# Fitting a minibinder to a DUF1934 protein

A tyrosine, with a ring to pack against and a hydroxyl for hydrogen bonding, sits among the strands that form this site on a DUF1934 domain-containing protein from Granulicatella. Around it, hydrophobic side chains mingle with polar and charged ones.

Target sequence: MIRVHTKIIQAGETLQTELEAKIESIEWKVENEQLALSYQEKETQTKVDLLVSNGEIQLFRKGEVASQLLFQHQKKTKGRYQLAQGQEILFEIKTKNVEVSSDWKKISFEYQLSQLGENLGEFTVNMEILKENIVQ

Starting minibinder, 94 residues: MREEDKRIVFRRLRRIISLSDEEFEEVMERIKELIERLLGDEDPEKAEKIFKTLYSNLRYARKSSDPIAQVVLLSLAEQKYGEIIKKVLRKLFE

Co-folded model of the target and the binder:
Amino acid sequence: MIRVHTKIIQAGETLQTELEAKIESIEWKVENEQLALSYQEKETQTKVDLLVSNGEIQLFRKGEVASQLLFQHQKKTKGRYQLAQGQEILFEIKTKNVEVSSDWKKISFEYQLSQLGENLGEFTVNMEILKENIVQ
Amino acid sequence: MREEDKRIVFRRLRRIISLSDEEFEEVMERIKELIERLLGDEDPEKAEKIFKTLYSNLRYARKSSDPIAQVVLLSLAEQKYGEIIKKVLRKLFE
Repeated sequence: MIRVHTKIIQAGETLQTELEAKIESIEWKVENEQLALSYQEKETQTKVDLLVSNGEIQLFRKGEVASQLLFQHQKKTKGRYQLAQGQEILFEIKTKNVEVSSDWKKISFEYQLSQLGENLGEFTVNMEILKENIVQ
Repeated sequence: MREEDKRIVFRRLRRIISLSDEEFEEVMERIKELIERLLGDEDPEKAEKIFKTLYSNLRYARKSSDPIAQVVLLSLAEQKYGEIIKKVLRKLFE
């Protein structure tokens, strides 16, 4: 099981969301010192693939809306969303921090999204892996 | 569009995506009527495209567990159709 809590600030409004999902696969990749896991967002039947290392998170969504996101501790990266009606959105991700607990069961990151200089929103994400044994 | 107008538009869109399934569909039908009144006589194809895009984006944002999709889809609606959406939302929330 994975629990994902997100706090969003957009246009002066604060939103919070929470998701719980069954982990469909989880693997420690020794060669990269990286945790790889996947789960499904049920309401949209979206497969989420997550690659976690110290200071970096790669997130991929496949479904009606697809995305490829890269978060790097204290760095700017690019993100892409591919929407159902053929719309594609490119944006800049400014990541404040990426933190992973020593047991790799708690993952936290904070970031800001922007497009063409406009702030789209600010995000605080806390992920918790429950009832899983991660073999390192 | 002014920053305060953008704030009001985002607040109203977020309120719409928070509705129940039945309330959401009712509000979207009223939004369709309002868009058609504003644009339908002069540009019925544009009116239909605006509504279909808005409906698709709000429906997905409403159901998605992806907080980035919510932010991105609401920002797109404001950026692409902001003045029309501002007028429609003003009539809806009067």

The binder lays helix 4 across the target's strands, meeting that tyrosine, Tyr81, along with Ile8, Gln10, Leu83 and Phe123. Helices 1 and 3 add flanking contacts. Each candidate makes one or two swaps in the template, the best design so far. Every structure, gain, loss and neutral effect here is a computational estimate, not a measurement.

## Thr53Ser

The predicted verdict on Thr53Ser, in helix 3, is an improved binder. Threonine grazes target Gln85 and Gln87, whereas serine, a methyl group smaller, makes no lasting contact. The benefit may be indirect, since binder Tyr60 leaves target Thr44 for Leu83 and the backbone of Ala84. This candidate becomes the template.

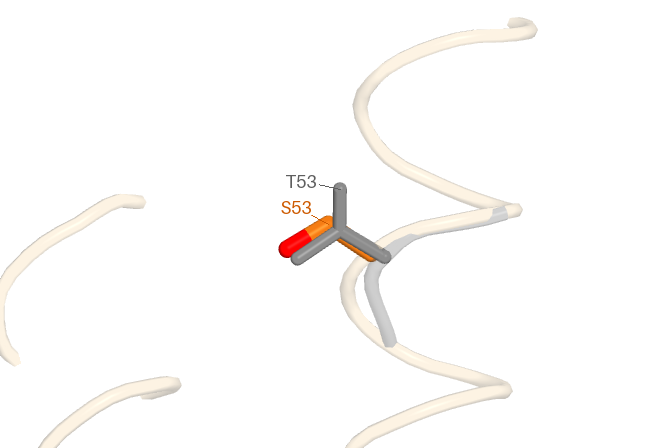
Thr53Ser, with the old binder overlaid on the new pose, shows the old side chain gray and the new orange, while target residues, blue in close-ups, are too distant to appear. Here and below, any dashes link polar atoms that lie close in one sampled model; the discussion ignores those that don't recur across predictions.

## Asn57Tyr and Pro67Leu

With Asn57Tyr in helix 3 and Pro67Leu in helix 4, the binder is expected to bind far more avidly. Proline rests on target Thr6 and Ile8; leucine spans Ile8, Leu15 and Thr17, plausibly burying more nonpolar surface. The tyrosine brushes target Ile89, where asparagine has no steady partner. Neither swap is tested alone, and both enter the template.

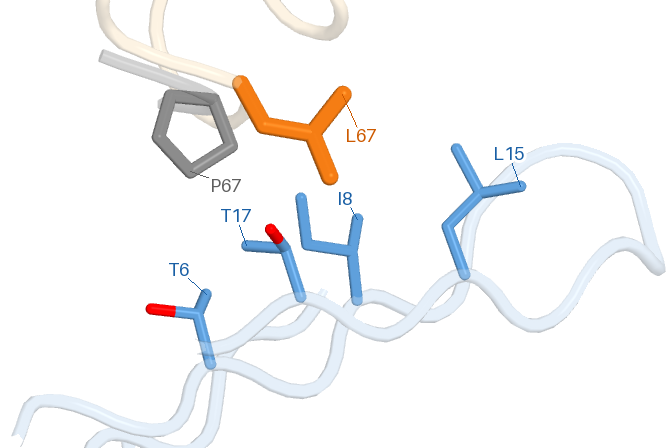
Pro67Leu appears with target Thr6, Ile8, Leu15 and Thr17.

## Ser56Ile and Ser75Thr

The candidate with Ser56Ile in helix 3 and Ser75Thr in helix 4 is modelled to associate about as readily as the template. Position 56 only skims the target with either side chain. Threonine at 75 preserves serine's hydrogen bond to target Gln10 and its contact with Leu120, which may explain the tolerance. The template stands.

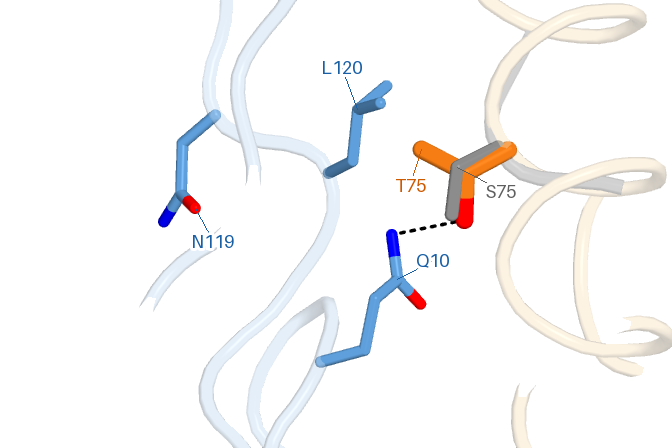
Ser75Thr appears with target Gln10, Asn119 and Leu120.

## Val71Ile

Relative to the template, Val71Ile in helix 4 is predicted to bind far worse. Both side chains meet target Ile8, Gln10 and Phe123, but binder Ile68 loses target Ile8, and binder Leu76 loses target Leu120. The extra carbon may disturb the seating of a closely fitted helix. Valine stays.

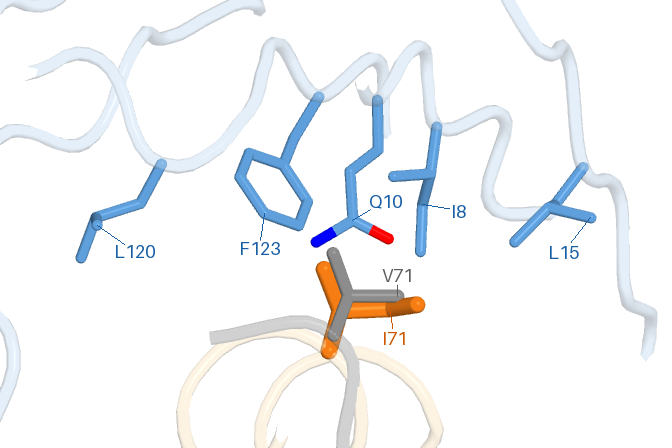
Val71Ile is shown among target Ile8, Gln10, Leu15, Leu120 and Phe123.

## Lys63Arg

On the computed evidence, Lys63Arg in helix 3 makes little difference to binding. Arginine keeps lysine's contact with target Glu64 and adds a salt bridge to it. Competition from water may leave this pairing on a target loop little net value. The swap is not adopted.

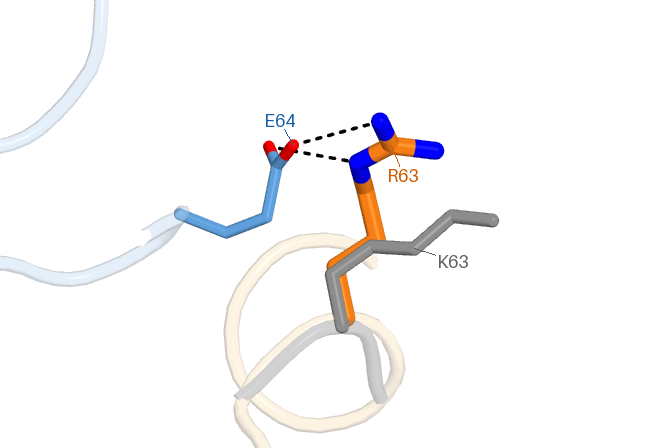
Lys63Arg appears beside target Glu64.

## Tyr57Met and Gln79Ser

For the candidate with Tyr57Met in helix 3 and Gln79Ser in helix 4, predicted binding deteriorates sharply. In the template, the tyrosine grazes target Ile89 and the glutamine lies against target Glu118. The candidate cannot be placed reliably on the target, so its contacts offer no explanation. Both swaps are dropped.

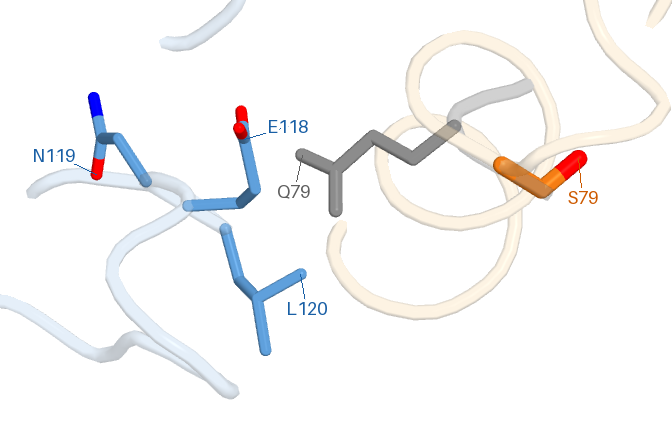
Gln79Ser is overlaid on the earlier pose, with target Glu118, Asn119 and Leu120.

## Tyr60Ser and Ile68Glu

The computed verdict on Tyr60Ser in helix 3 with Ile68Glu in helix 4 is a better binder. Isoleucine contacts target Thr6, Ile8 and Phe123. Glutamate hydrogen-bonds to target Tyr81 and Tyr111 while lying against Tyr111, Leu113 and Phe123; the two hydroxyls plausibly compensate for placing a carboxylate in hydrophobic company.

Serine at 60 keeps target Leu83 but gives up tyrosine's contacts with Val65 and the Ala84 backbone. Binder Ala69, Val72 and Leu73 gain contacts with target Val65, Leu120 and Leu83, respectively. The credit cannot be divided, and both swaps join the template.

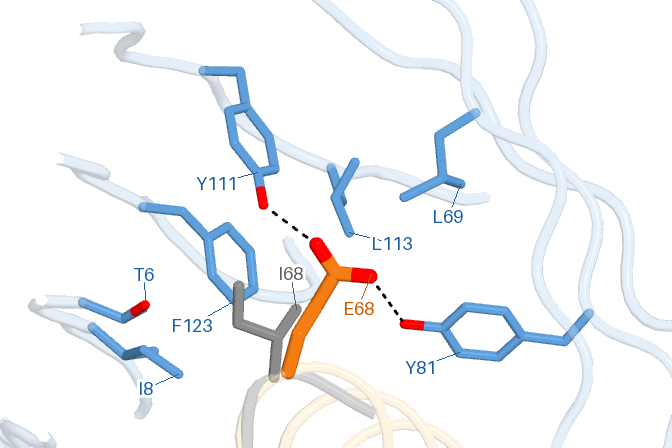
Ile68Glu appears with target residues including Tyr81, Tyr111, Leu113 and Phe123.

## Phe10Thr and Val72Pro

With Phe10Thr in helix 1 and Val72Pro in helix 4, the binder is expected to bind far less avidly. Phenylalanine covers target Gln10, Ala11, Glu13 and Leu15, while threonine reaches only Gln10. Proline retains valine's contacts with target Tyr81 and Leu120, but it lacks a backbone amide hydrogen and may distort the helix; binder Glu68 loses its bond to target Tyr81. Either swap could be responsible, and neither is kept.

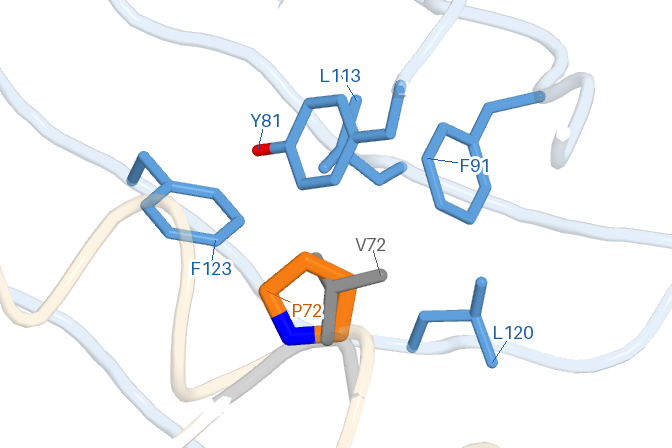
Val72Pro is shown among target Tyr81, Phe91, Leu113, Leu120 and Phe123.

## Arg14Val and Val72Ile

The candidate with Arg14Val in helix 1 and Val72Ile in helix 4 is modelled to associate much less readily than the template. Valine at 14 loses arginine's contact with target Leu15. Isoleucine at 72 keeps target Tyr81 and trades Leu120 for Leu113, perhaps crowding binder Glu68, which stops packing against target Tyr111 and Leu113. The template is unchanged.

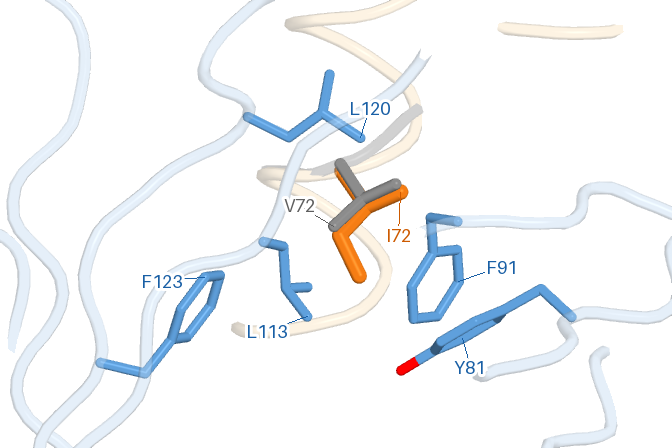
Val72Ile appears with target Tyr81, Phe91, Leu113, Leu120 and Phe123.

## Leu73Phe

Compared with the template, Leu73Phe in helix 4 is predicted to bind far worse. Leucine rests on target Leu83, and the ring additionally reaches Val65, Tyr81 and Ile89. However, binder Glu68 loses its hydrogen bond to target Tyr81 and pairs with Arg61. The broader packing may come at the expense of that polar arrangement. Leucine stays.

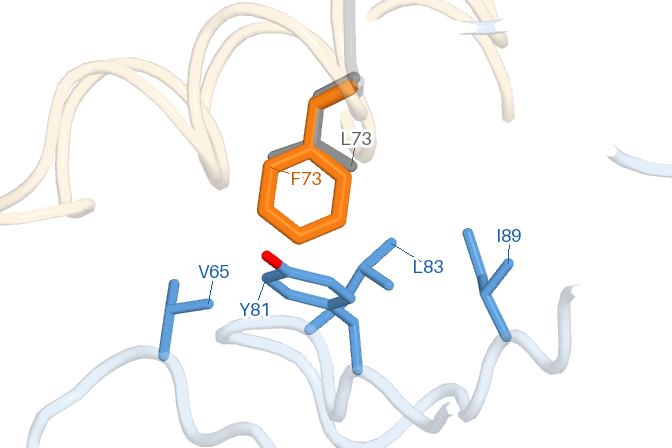
Leu73Phe appears with target Val65, Tyr81, Leu83 and Ile89.

## Arg7Gln and Ser75Gly

By the computed estimate, Arg7Gln in helix 1 with Ser75Gly in helix 4 is a loss for binding. Glutamine exchanges arginine's contact with target Glu13 for a hydrogen bond to the Ala11 backbone. Glycine removes the hydroxyl that bonds to target Gln10 and may also loosen the helix. Neither swap carries forward.

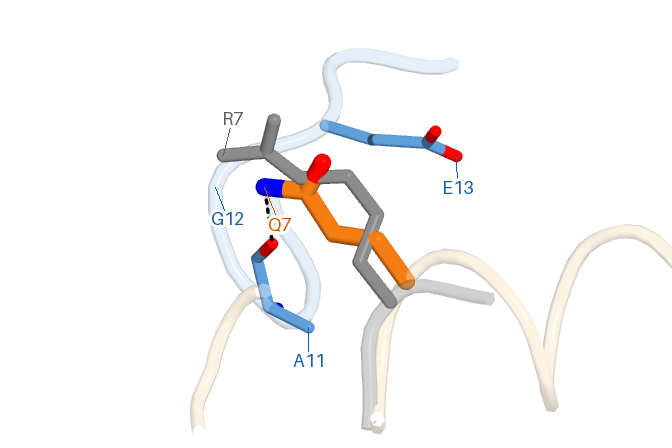
Arg7Gln appears beside target Ala11, Gly12 and Glu13.

## Ser56Asn and Ser75Ile

For the candidate with Ser56Asn in helix 3 and Ser75Ile in helix 4, predicted binding deteriorates. Asparagine turns a glancing contact with target Gln87 into a hydrogen bond. Isoleucine touches target Gln10 and Leu120 but cannot reproduce serine's bond to Gln10. Together with the threonine and glycine candidates, this suggests that a hydroxyl matters at 75, though each carries a second swap. The template stands.

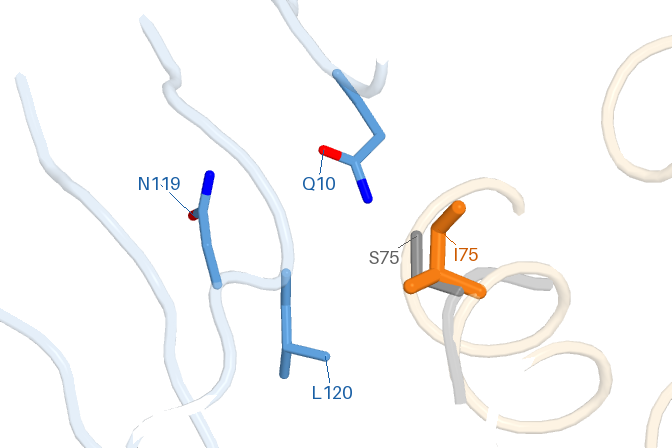
Ser75Ile appears with target Gln10, Asn119 and Leu120.

## Leu67Gln and Glu68Ala

The predicted verdict on Leu67Gln with Glu68Ala, both in helix 4, is an impaired binder. Glutamine keeps leucine's contacts with target Ile8 and Thr17 but loses Leu15. Alanine retains only target Phe123, forfeiting the bonds to Tyr81 and Tyr111. Both losses may contribute, and the pair is set aside.

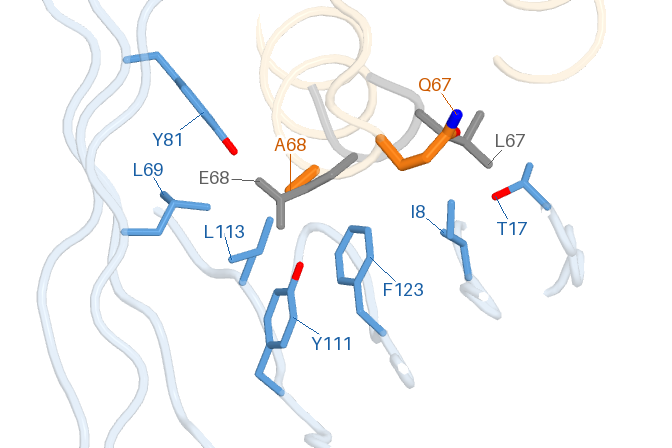
Leu67Gln and Glu68Ala appear with target residues including Ile8, Thr17, Tyr81, Tyr111 and Phe123.

## Ala69Ile

With Ala69Ile in helix 4, the binder is expected to bind much as before. Isoleucine keeps alanine's contacts with target Val65 and Tyr81 and adds Arg61, while binder Ser60 loses target Leu83. There seems to be room for bulk here, but little reward. Alanine stays.

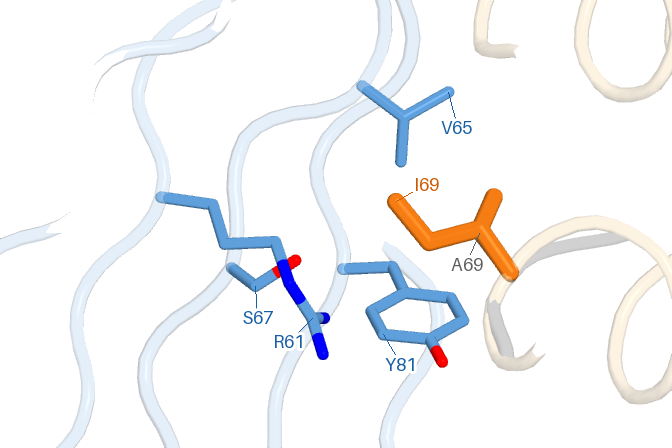
Ala69Ile is shown among target Arg61, Val65, Ser67 and Tyr81.

## Leu73Val and Gln79His

The candidate with Leu73Val and Gln79His, both in helix 4, is modelled to associate far less readily than the template. The shorter valine only grazes target Leu83, which leucine packs against. Histidine stays beside target Glu118 but lacks glutamine's hydrogen bond to the Asn119 backbone. Either change could account for the decline, and neither is kept.

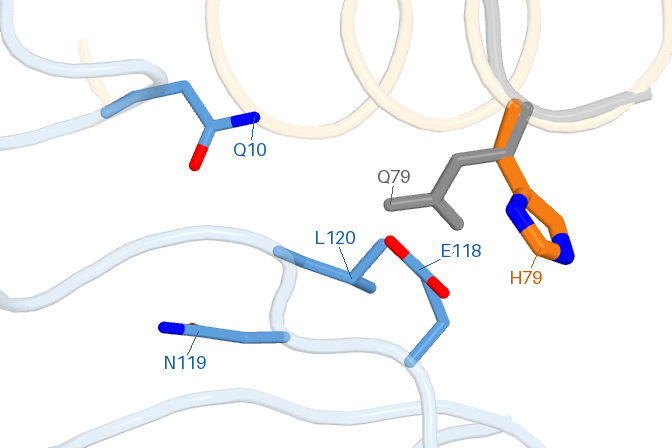
Gln79His appears with target Gln10, Glu118, Asn119 and Leu120.

## Ser64Phe

Relative to the template, Ser64Phe, in the loop before helix 4, is predicted to bind far worse. Serine skims target Glu64 and Val65, whereas phenylalanine lies on Val65, Ala66 and Tyr81. Binder Ala69 loses target Val65, hinting at displacement, but the contacts do not explain so large a decline. Serine stays.

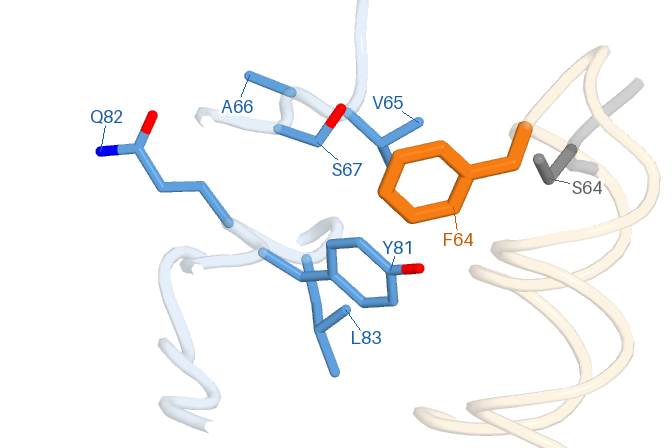
Ser64Phe appears with target residues including Val65, Ala66 and Tyr81.

## Val72Met and Leu73Tyr

On the computed evidence, Val72Met with Leu73Tyr in helix 4 is a large loss for binding. Both keep the old contacts, with methionine adding target Phe91 and tyrosine adding target Val65. Yet binder Ser60 and Glu68 lose target Leu83 and Leu113, respectively, suggesting that the added bulk unsettles their fit. The template is unchanged.

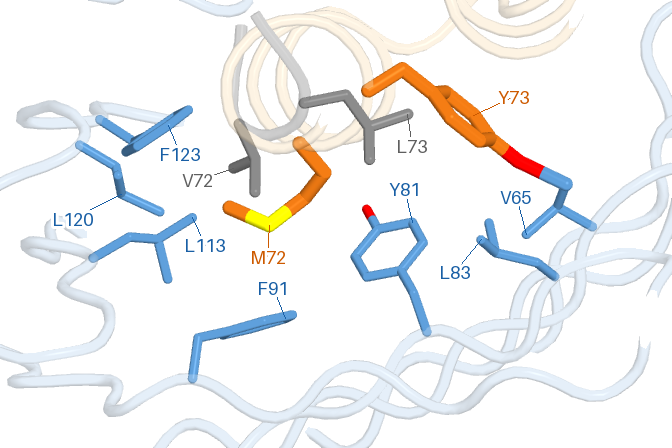
Val72Met and Leu73Tyr appear with target residues including Val65, Tyr81, Leu83, Phe91 and Leu120.

## Glu68Asp and Val71Phe

For the candidate with Glu68Asp and Val71Phe in helix 4, predicted binding deteriorates greatly. The shorter aspartate keeps the bond to target Tyr81 and pairs with Arg61, but loses Tyr111 and Leu113. Phenylalanine adds target Leu15 and Phe123 to valine's contacts with Ile8 and Gln10. Crowding at 71 would agree with Val71Ile, although the shortened acid may also contribute. Neither swap is kept.

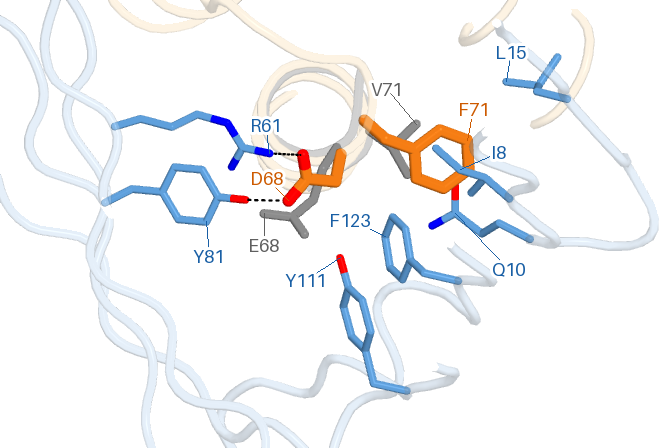
Glu68Asp and Val71Phe appear with target Ile8, Gln10, Leu15, Arg61, Tyr81, Tyr111 and Phe123.

## The resulting design

The best design combines Thr53Ser, Asn57Tyr, Tyr60Ser, Pro67Leu and Ile68Glu. It is predicted to bind far better than the starting minibinder, and its interface is modelled with confidence.

Final sequence: MREEDKRIVFRRLRRIISLSDEEFEEVMERIKELIERLLGDEDPEKAEKIFKSLYSYLRSARKSSDLEAQVVLLSLAEQKYGEIIKKVLRKLFE

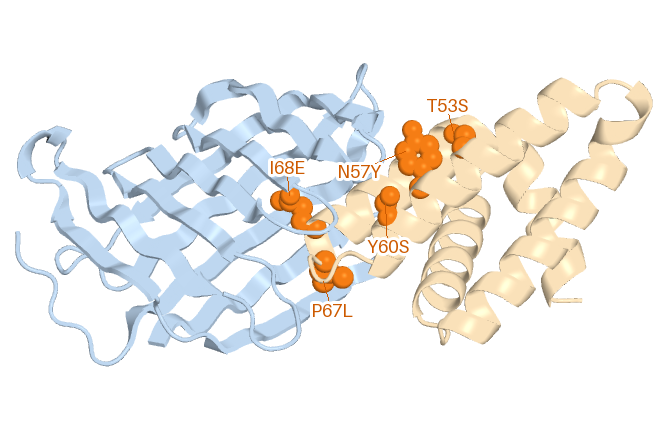
The final complex shows the target pale blue, the binder pale orange and the side chains that differ from the start as orange spheres.

## What this target wants

The predictions favor an interface carried by binder helix 4. Leucine at 67 covers target Ile8, Leu15 and Thr17, and glutamate at 68 reaches both target Tyr81 and Tyr111. Valines at 71 and 72 and leucine at 73 supply moderately sized nonpolar surfaces. A small hydroxyl side chain at 75 suits target Gln10, and glutamine at 79 reaches the backbone of target Asn119. From helix 1, binder Phe10 and Arg14 cover the region around target Leu15. Many of these preferences are inferred from paired swaps.

The predictions argue most directly against extra bulk at binder positions 64, 71 and 73, even when it adds contacts, while larger side chains at 63 and 69 bring no evident gain. Less directly, they discourage replacing Val72, shortening Glu68 or Leu73, and removing the hydroxyl at 75.